# Side-chain replacements in a nanobody against an Enorma leucine-rich repeat protein

The target is a leucine-rich repeat domain-containing protein from Enorma, and the sequence shown may be a single domain of it. The site is formed by loops that present aromatic, nonpolar and charged side chains.

Target: MSENNKPSLLTSDLVHAIPIVNGVVSIPAGYDAIVGAYEGNNAITCVRLPEGMCCIGGRAFSCCGKLESIDIPDSIVAIGDYAFSSCPELKEVVLPLGVKRVGKCAFAHCKGLMRVSLPPSIEEIGEDTFIGCSSDLVYEVAVGSSADQYLQSLHLPRVSRRVWRSSATSEAL

Starting binder, a 113-residue nanobody (VHH): QVQLVESGGGLVQPGRSLRLSCAASGYDISKYLNAWYRQAPGKQRELVASILFGGDTNYADSVKGRFTISRDNGKNTVYLQMNSLKPEDTAVYYCNVNSREYWGQGTQVTVSS

Predicted starting complex, target first:
């Protein structure tokens, strides 16, 4: 729930007030989630999400043809359905420790994606989350985690990662 | 009530072509992932091709360059053009809408000399 404003969702009708500077958008604090807001956007190349946002909602960055990177804050617990579908320039995604859910088709057709880190906190990964990604995509997982089991069930290669930490609280180990 | 009706399957000689259609009713396919799967006897169902709502496509390595997925949003229909067919393409082909949520009944494709 938003503490300061009635709606706490950033949607497509609200993004006009948020400047894109040389392809970079920095989402201001105060939103609990972003939902559909940048679907089909071909101007953003880098997204900075605020600390305190809990959810990257459905289709938030779907079909962002020029999106190359996203800074996902440690507060994010869920990635919604189709959230990054058809982001061909997105190269790497590091899901922070604390992410519990990744929705169906969240990274569908991310043809440029070369590395994804799936933390041991994940409890649920939706159907076809990586459908249409490159066969060269490297999946980093914790051995025995839900993500490890998910990838094994799909006969997808994965690489073991033993050290997981929040990027925002590295000294808080 | 969602219905997916496949058509266009049949018996063909190697090297020939077939075009499969999947007409959807009760569900707008334009906002979702659409896919064709196939299942040969004694094998697991496998992804053949998928198309996302922006028109971007993906293919299994075994069919790249021979098969083309497309759709007509105005007719709410997904297609699979299958060229240079091989005996190993023999299978029941299923259309799928929204990541395994809705399935057609399947259409048989048989490629034999």
């Amino acid at each position: 729930m938003s503490e300061n404003n009635k709606p706490s969702l950033l949607t497509s009708d609200l993004v006009h007030a948020i400047p894109i500077v040389n392809g970079v958008v920095s989402i201001p604090a105060g939103y609990d989630a972003i939902v559909g807001a940048y679907e089909g956007n071909n101007a953003i190349t880098c997204v900075r999400l605020p600390e305190g946002m809990c959810c990257i909602g459905g289709r938030a960055f779907s079909c962002c043809g020029k999106l190359e990177s996203i800074d996902i804050p440690d507060s994010i617990v869920a990635i919604g359905d189709y959230a990054f579908s058809s982001c061909p320039e997105l190269k790497e995604v590091v899901l922070p420790l604390g992410v519990k859910r990744v929705g169906k088709c969240a990274f569908a057709h991310c043809k440029g994606l070369m590395r994804v880190s799936l933390p041991p906190s994940i409890e649920e990964i939706g159907e076809d989350t990586f459908i249409g990604c490159s066969s060269d995509l490297v999946y980093e997982v914790a051995v025995g985690s839900s993500a490890d089991q998910y990838l094994q069930s799909l006969h997808l290669p994965r690489v073991s990662r033993r050290v997981w930490r929040s990027s925002a609280t590295s000294e808080a180990l | 009530q969602v219905q997916l009706v496949e058509s266009g399957g049949g018996l063909v000689q190697p090297g020939r072509s077939l075009r499969l259609s999947c007409a959807a009713s009760g569900y707008d396919i334009s906002k979702y992932l659409n896919a064709w799967y196939r299942q040969a006897p004694g094998k697991q169902r496998e992804l053949v091709a998928s198309i996302l709502f922006g028109g971007d496509t993906n293919y299994a390595d075994s069919v790249k360059g021979r098969f083309t997925i497309s759709r007509d949003n105005g007719k709410n229909t997904v297609y699979l053009q299958m060229n240079s067919l091989k005996p190993e393409d023999t299978a029941v082909y299923y259309c799928n809408v929204n990541s395994r949520e809705y399935w057609g009944q399947g259409t048989q494709v048989t490629v034999s000399s």

Numbering is sequential along each chain and follows no antibody scheme. All structures and effects described here are model predictions, untested by experiment. Each variant is built on and compared with the baseline, the best design up to that point. All replacements are in the binder.

## The contacts with target Y82 and H109

Variant L33F shows a large loss in predicted affinity. In CDR1, L33 packs against target Y82, C105 and I131 and makes a backbone hydrogen bond to Y82. With phenylalanine, no reliable binding pose emerges, suggesting that the ring is too bulky for this space.

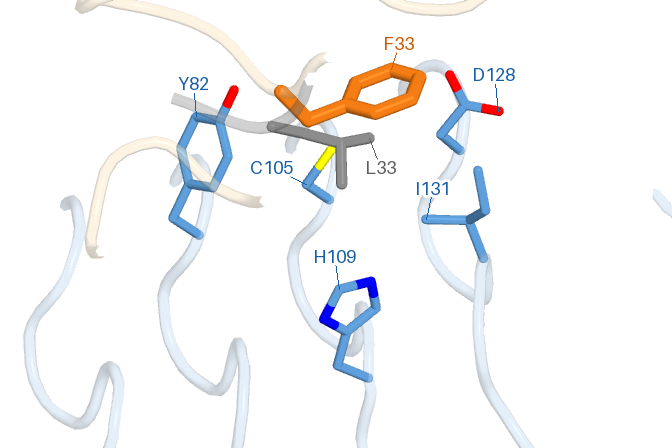
Binder L33F beside target Y82, C105 and I131, with the old side chain gray, the new one orange and target residues blue. The close-ups each come from a single predicted structure, whose polar contacts are dashed; the discussion ignores those that don't recur across predictions.

As a result of N58R, predicted affinity decreases sharply. N58, in CDR2, rests against target H109 and G132, whereas the arginine variant cannot be placed with confidence. A long, charged side chain probably fits poorly here.

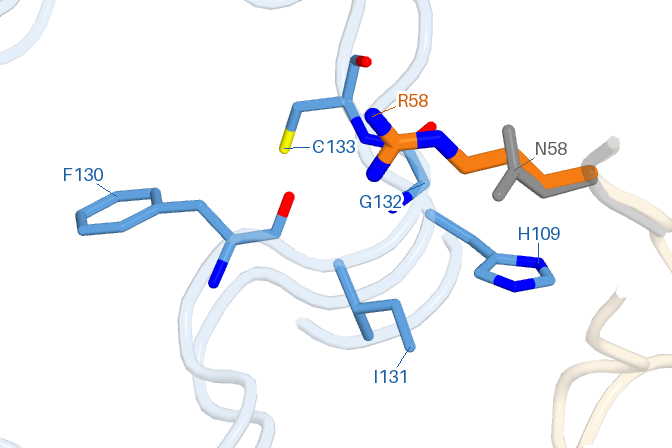
N58R near target H109 and G132, overlaid on the baseline pose.

## The K104 and H109 sides of the site

For E101Y, the predicted change in binding is essentially none. This CDR3 position trades a salt bridge with target K104 for packing against it, while binder N98 loses its hydrogen bond to target Y82 and binder R100 its salt bridge to target E127. The glutamate appears dispensable, but the baseline is unchanged.

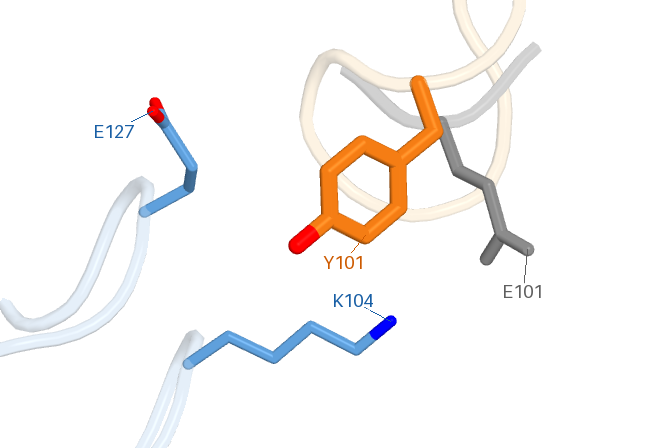
E101Y with target K104 and E127.

With N58S, the binder is predicted to bind more tightly, and this variant becomes the baseline. Serine keeps the contact with target H109 and gives up the one with G132. A smaller side chain may sit more comfortably here, consistent with the arginine result.

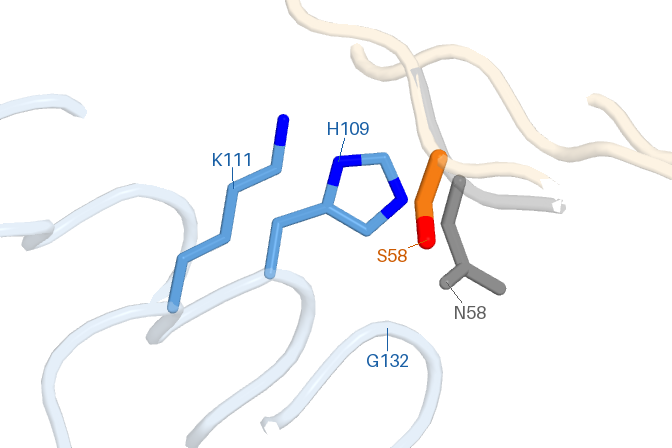
N58S with target H109, K111 and G132.

S50R is of interest because it severely impairs modelled binding. S50, in CDR2, hydrogen-bonds to target H109, and the arginine variant has no dependable pose. The position may have room only for a short polar group.

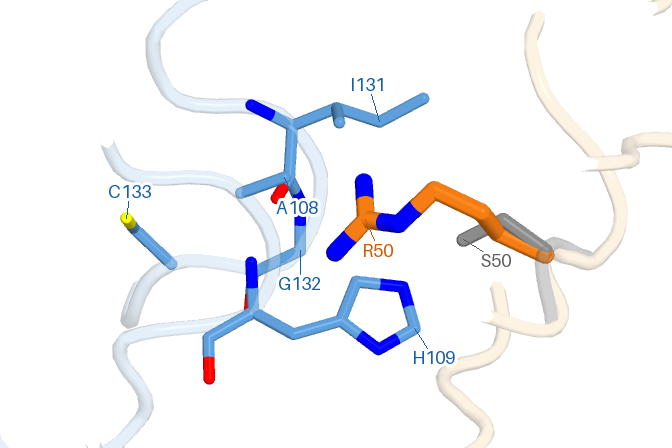
S50R near target A108, H109 and I131, overlaid on the baseline pose.

E101R moves predicted binding upward and is carried forward. The salt bridge to target K104 disappears, and R101 makes no stable target contact. Binder N98 switches its hydrogen bond from target Y82 to K104, binder S99 and R100 gain packing on target K104 and D128 respectively, and binder Y32 loses its packing on Y82. The benefit may therefore be indirect, through a resettling of CDR3.

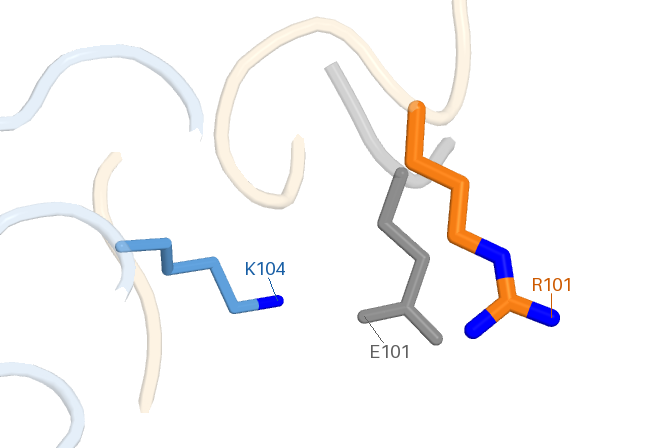
E101R with target K104.

Variant S58N, a reversion, shows a loss in predicted affinity. Asparagine regains the contact with target G132, but binder S99 no longer packs on target K104. Serine is thus preferred in both backgrounds and stays in the baseline.

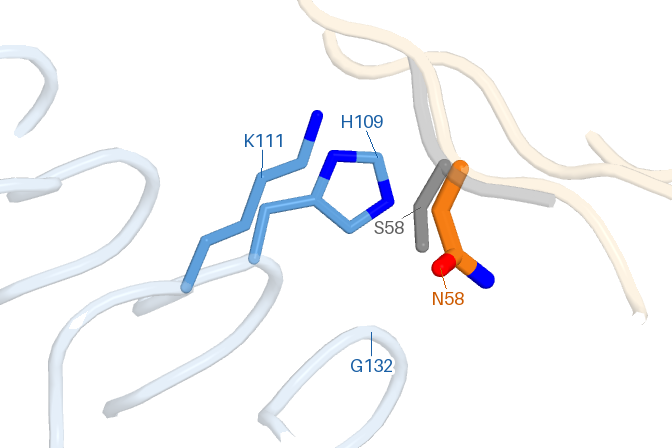
S58N with target H109, K111 and G132.

As a result of S50N+S99A, computed affinity falls steeply. No credible pose remains in place of the hydrogen bonds from binder S50 to target H109 and from binder S99, in CDR3, to target D128. Asparagine may crowd the first site, and alanine lacks the hydroxyl for the second, but their effects cannot be separated.

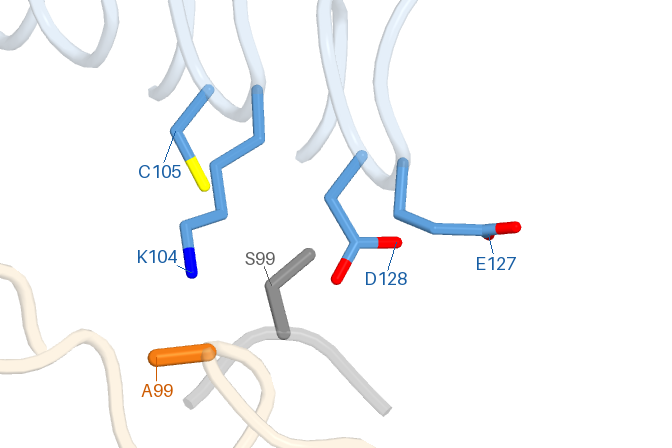
S99A near target K104 and D128, overlaid on the baseline pose.

## The span from target K104 to C63

For N98D, the predicted change in binding is an increase, and the replacement joins the baseline. The hydrogen bond from this CDR3 position to target K104 becomes a salt bridge. Aspartate is nearly the same shape as asparagine, so it probably adds charge attraction with little disturbance.

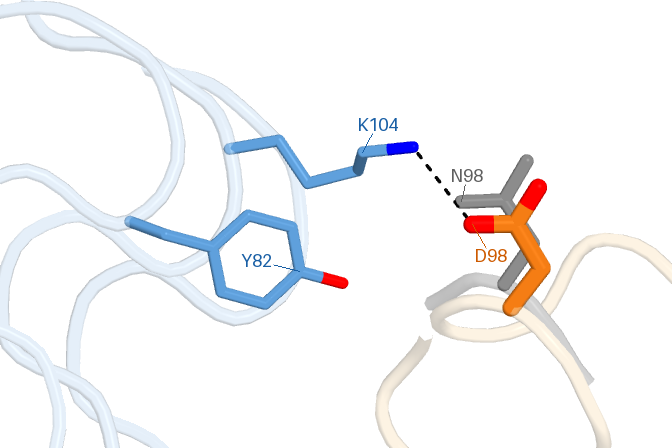
N98D with target Y82 and K104.

With Y32L, the binder is expected to bind more loosely. In CDR1, Y32 now only grazes target Y82, and leucine similarly brushes R59 and Y82, while binder D56 gains a backbone hydrogen bond to target H109. These contacts do not explain the loss, and tyrosine is retained.

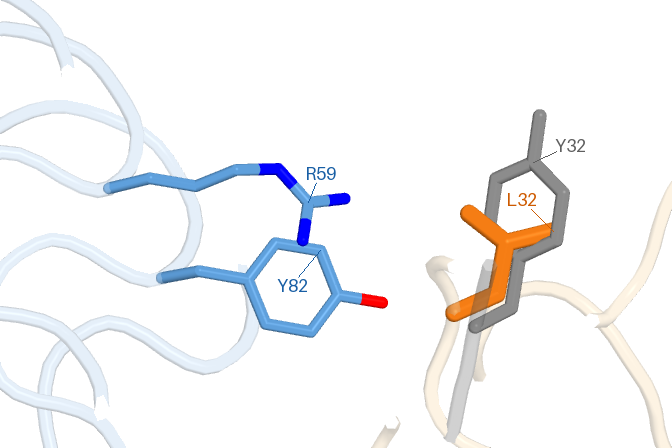
Y32L with target R59 and Y82.

N34D+G54N is of interest because it improves modelled binding, giving a new baseline. Position 34, in CDR1, has no persistent target contact before or after. In CDR2, G54 also has none, but N54 packs on target C63 and hydrogen-bonds to S86. Binder L52 shifts from target A108 and H109 toward S85 and S86. The new asparagine contacts are a plausible cause, although neither replacement is tested alone.

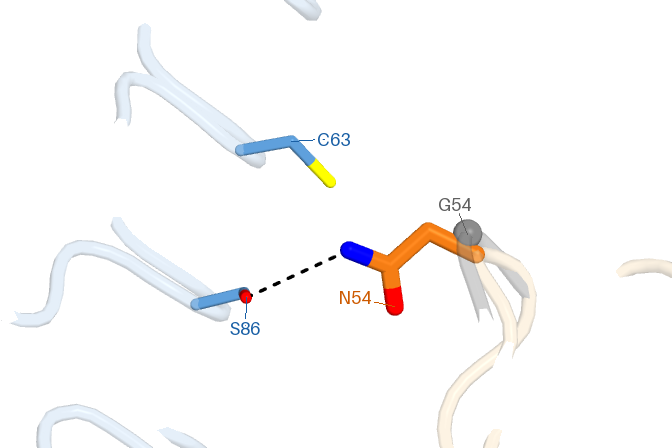
G54N with target C63 and S86.

## The regions around target D128, K111 and Y82

S99R sends predicted binding sharply downward. Serine packs on target K104 and D128 and hydrogen-bonds to D128. Arginine loses these contacts and brings its positive charge close to K104, while binder R100 loses its salt bridge to target E127. Repulsion probably compounds the missing hydrogen bond.

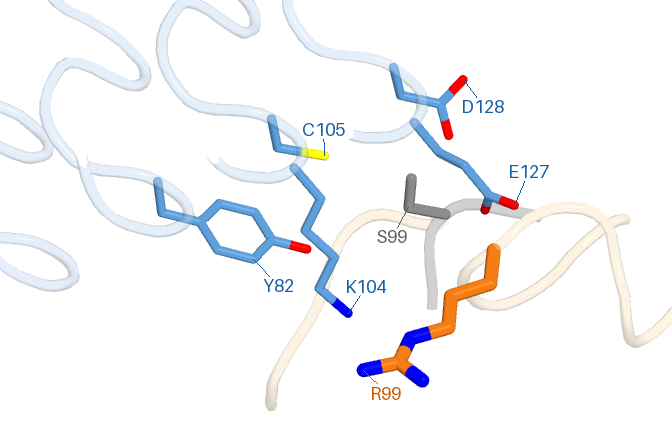
S99R with target K104, E127 and D128.

Variant T57G+S58Q shows a large loss in computed affinity. In CDR2, the backbone hydrogen bond from T57 to target K111 gives way to a faint contact with H109. Q58 reaches target K111 and G132 as well as H109, and binder D56 gains a backbone hydrogen bond to H109. Glycine may loosen the backbone, and glutamine may be too large, so either could be responsible.

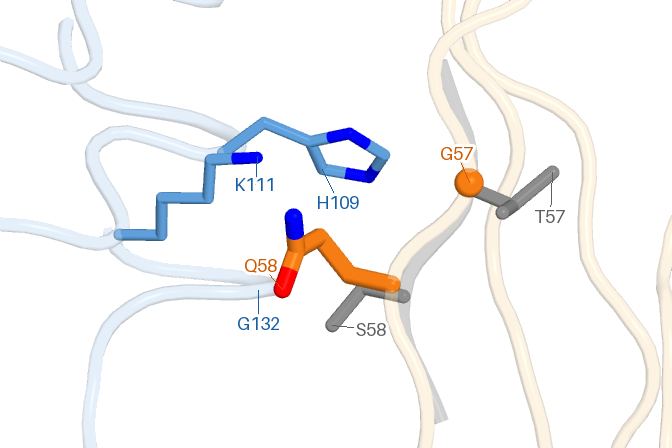
T57G+S58Q with target H109, K111 and G132.

As a result of Y32K+L52E, predicted affinity decreases greatly. Binder Y32 lies lightly against target Y82, and binder L52 packs on Y82, S85 and S86, but the variant yields no trustworthy pose. Burying a charge in place of leucine could be costly, although position 32 is also sensitive on its own.

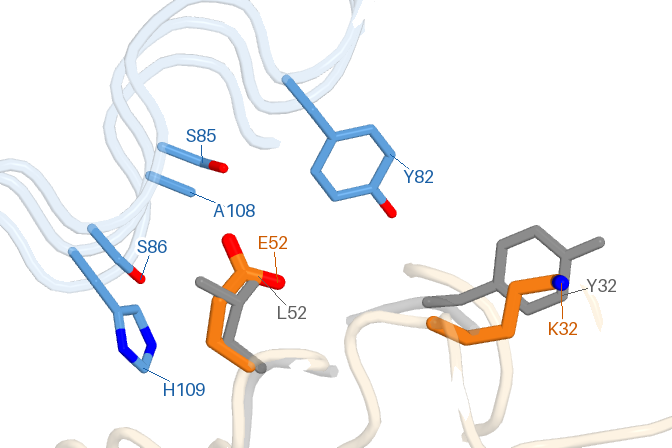
Y32K+L52E with target Y82, S85 and S86.

For D98E+S99N, the predicted change in binding is a large decrease, leaving the baseline as it is. E98 keeps the salt bridge to target K104, and N99 still packs on K104 but loses the packing and hydrogen bond with D128. Binder R100 loses packing on target E127, while binder Y32 gains it on Y82. The missing D128 bond is a likely factor, though the longer acid may also contribute.

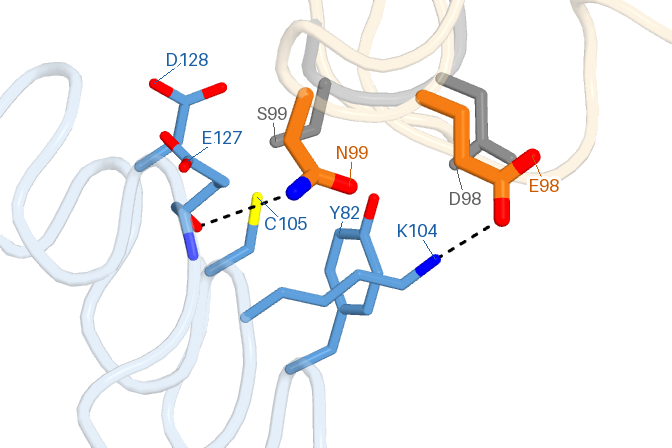
D98E+S99N with target K104, E127 and D128.

## The assembled interface

The best design carries N34D+G54N+N58S+N98D+E101R. It has a confidently modelled interface and is predicted to bind far better than the starting nanobody.

Final sequence: QVQLVESGGGLVQPGRSLRLSCAASGYDISKYLDAWYRQAPGKQRELVASILFNGDTSYADSVKGRFTISRDNGKNTVYLQMNSLKPEDTAVYYCNVDSRRYWGQGTQVTVSS

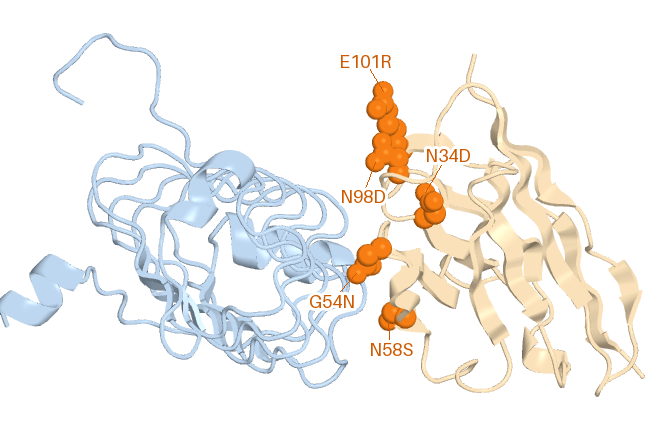
The final complex, with the target pale blue, the binder pale orange and side chains that differ from the start as orange spheres.

The predictions favor nonpolar packing by binder L33 on target C105 and I131, and by binder L52 and F53 around target Y82. Near target H109, they favor small polar side chains at binder positions 50 and 58. Binder D56 and the T57 backbone engage target K111, and binder N54, kept together with D34, reaches target S86.

In CDR3, the preferred arrangement is a short acid at 98 facing target K104, serine at 99 bonding to target D128, and arginine at 100 pairing with target E127 and D128. Outside the direct contacts, arginine is favored at 101 and tyrosine at 32. The predictions argue against an aromatic ring at 33, larger side chains at 50 or 58, and positive charge at 99. Glycine at 57 and an acid at 52 are also suspect, though each is seen only in a pair.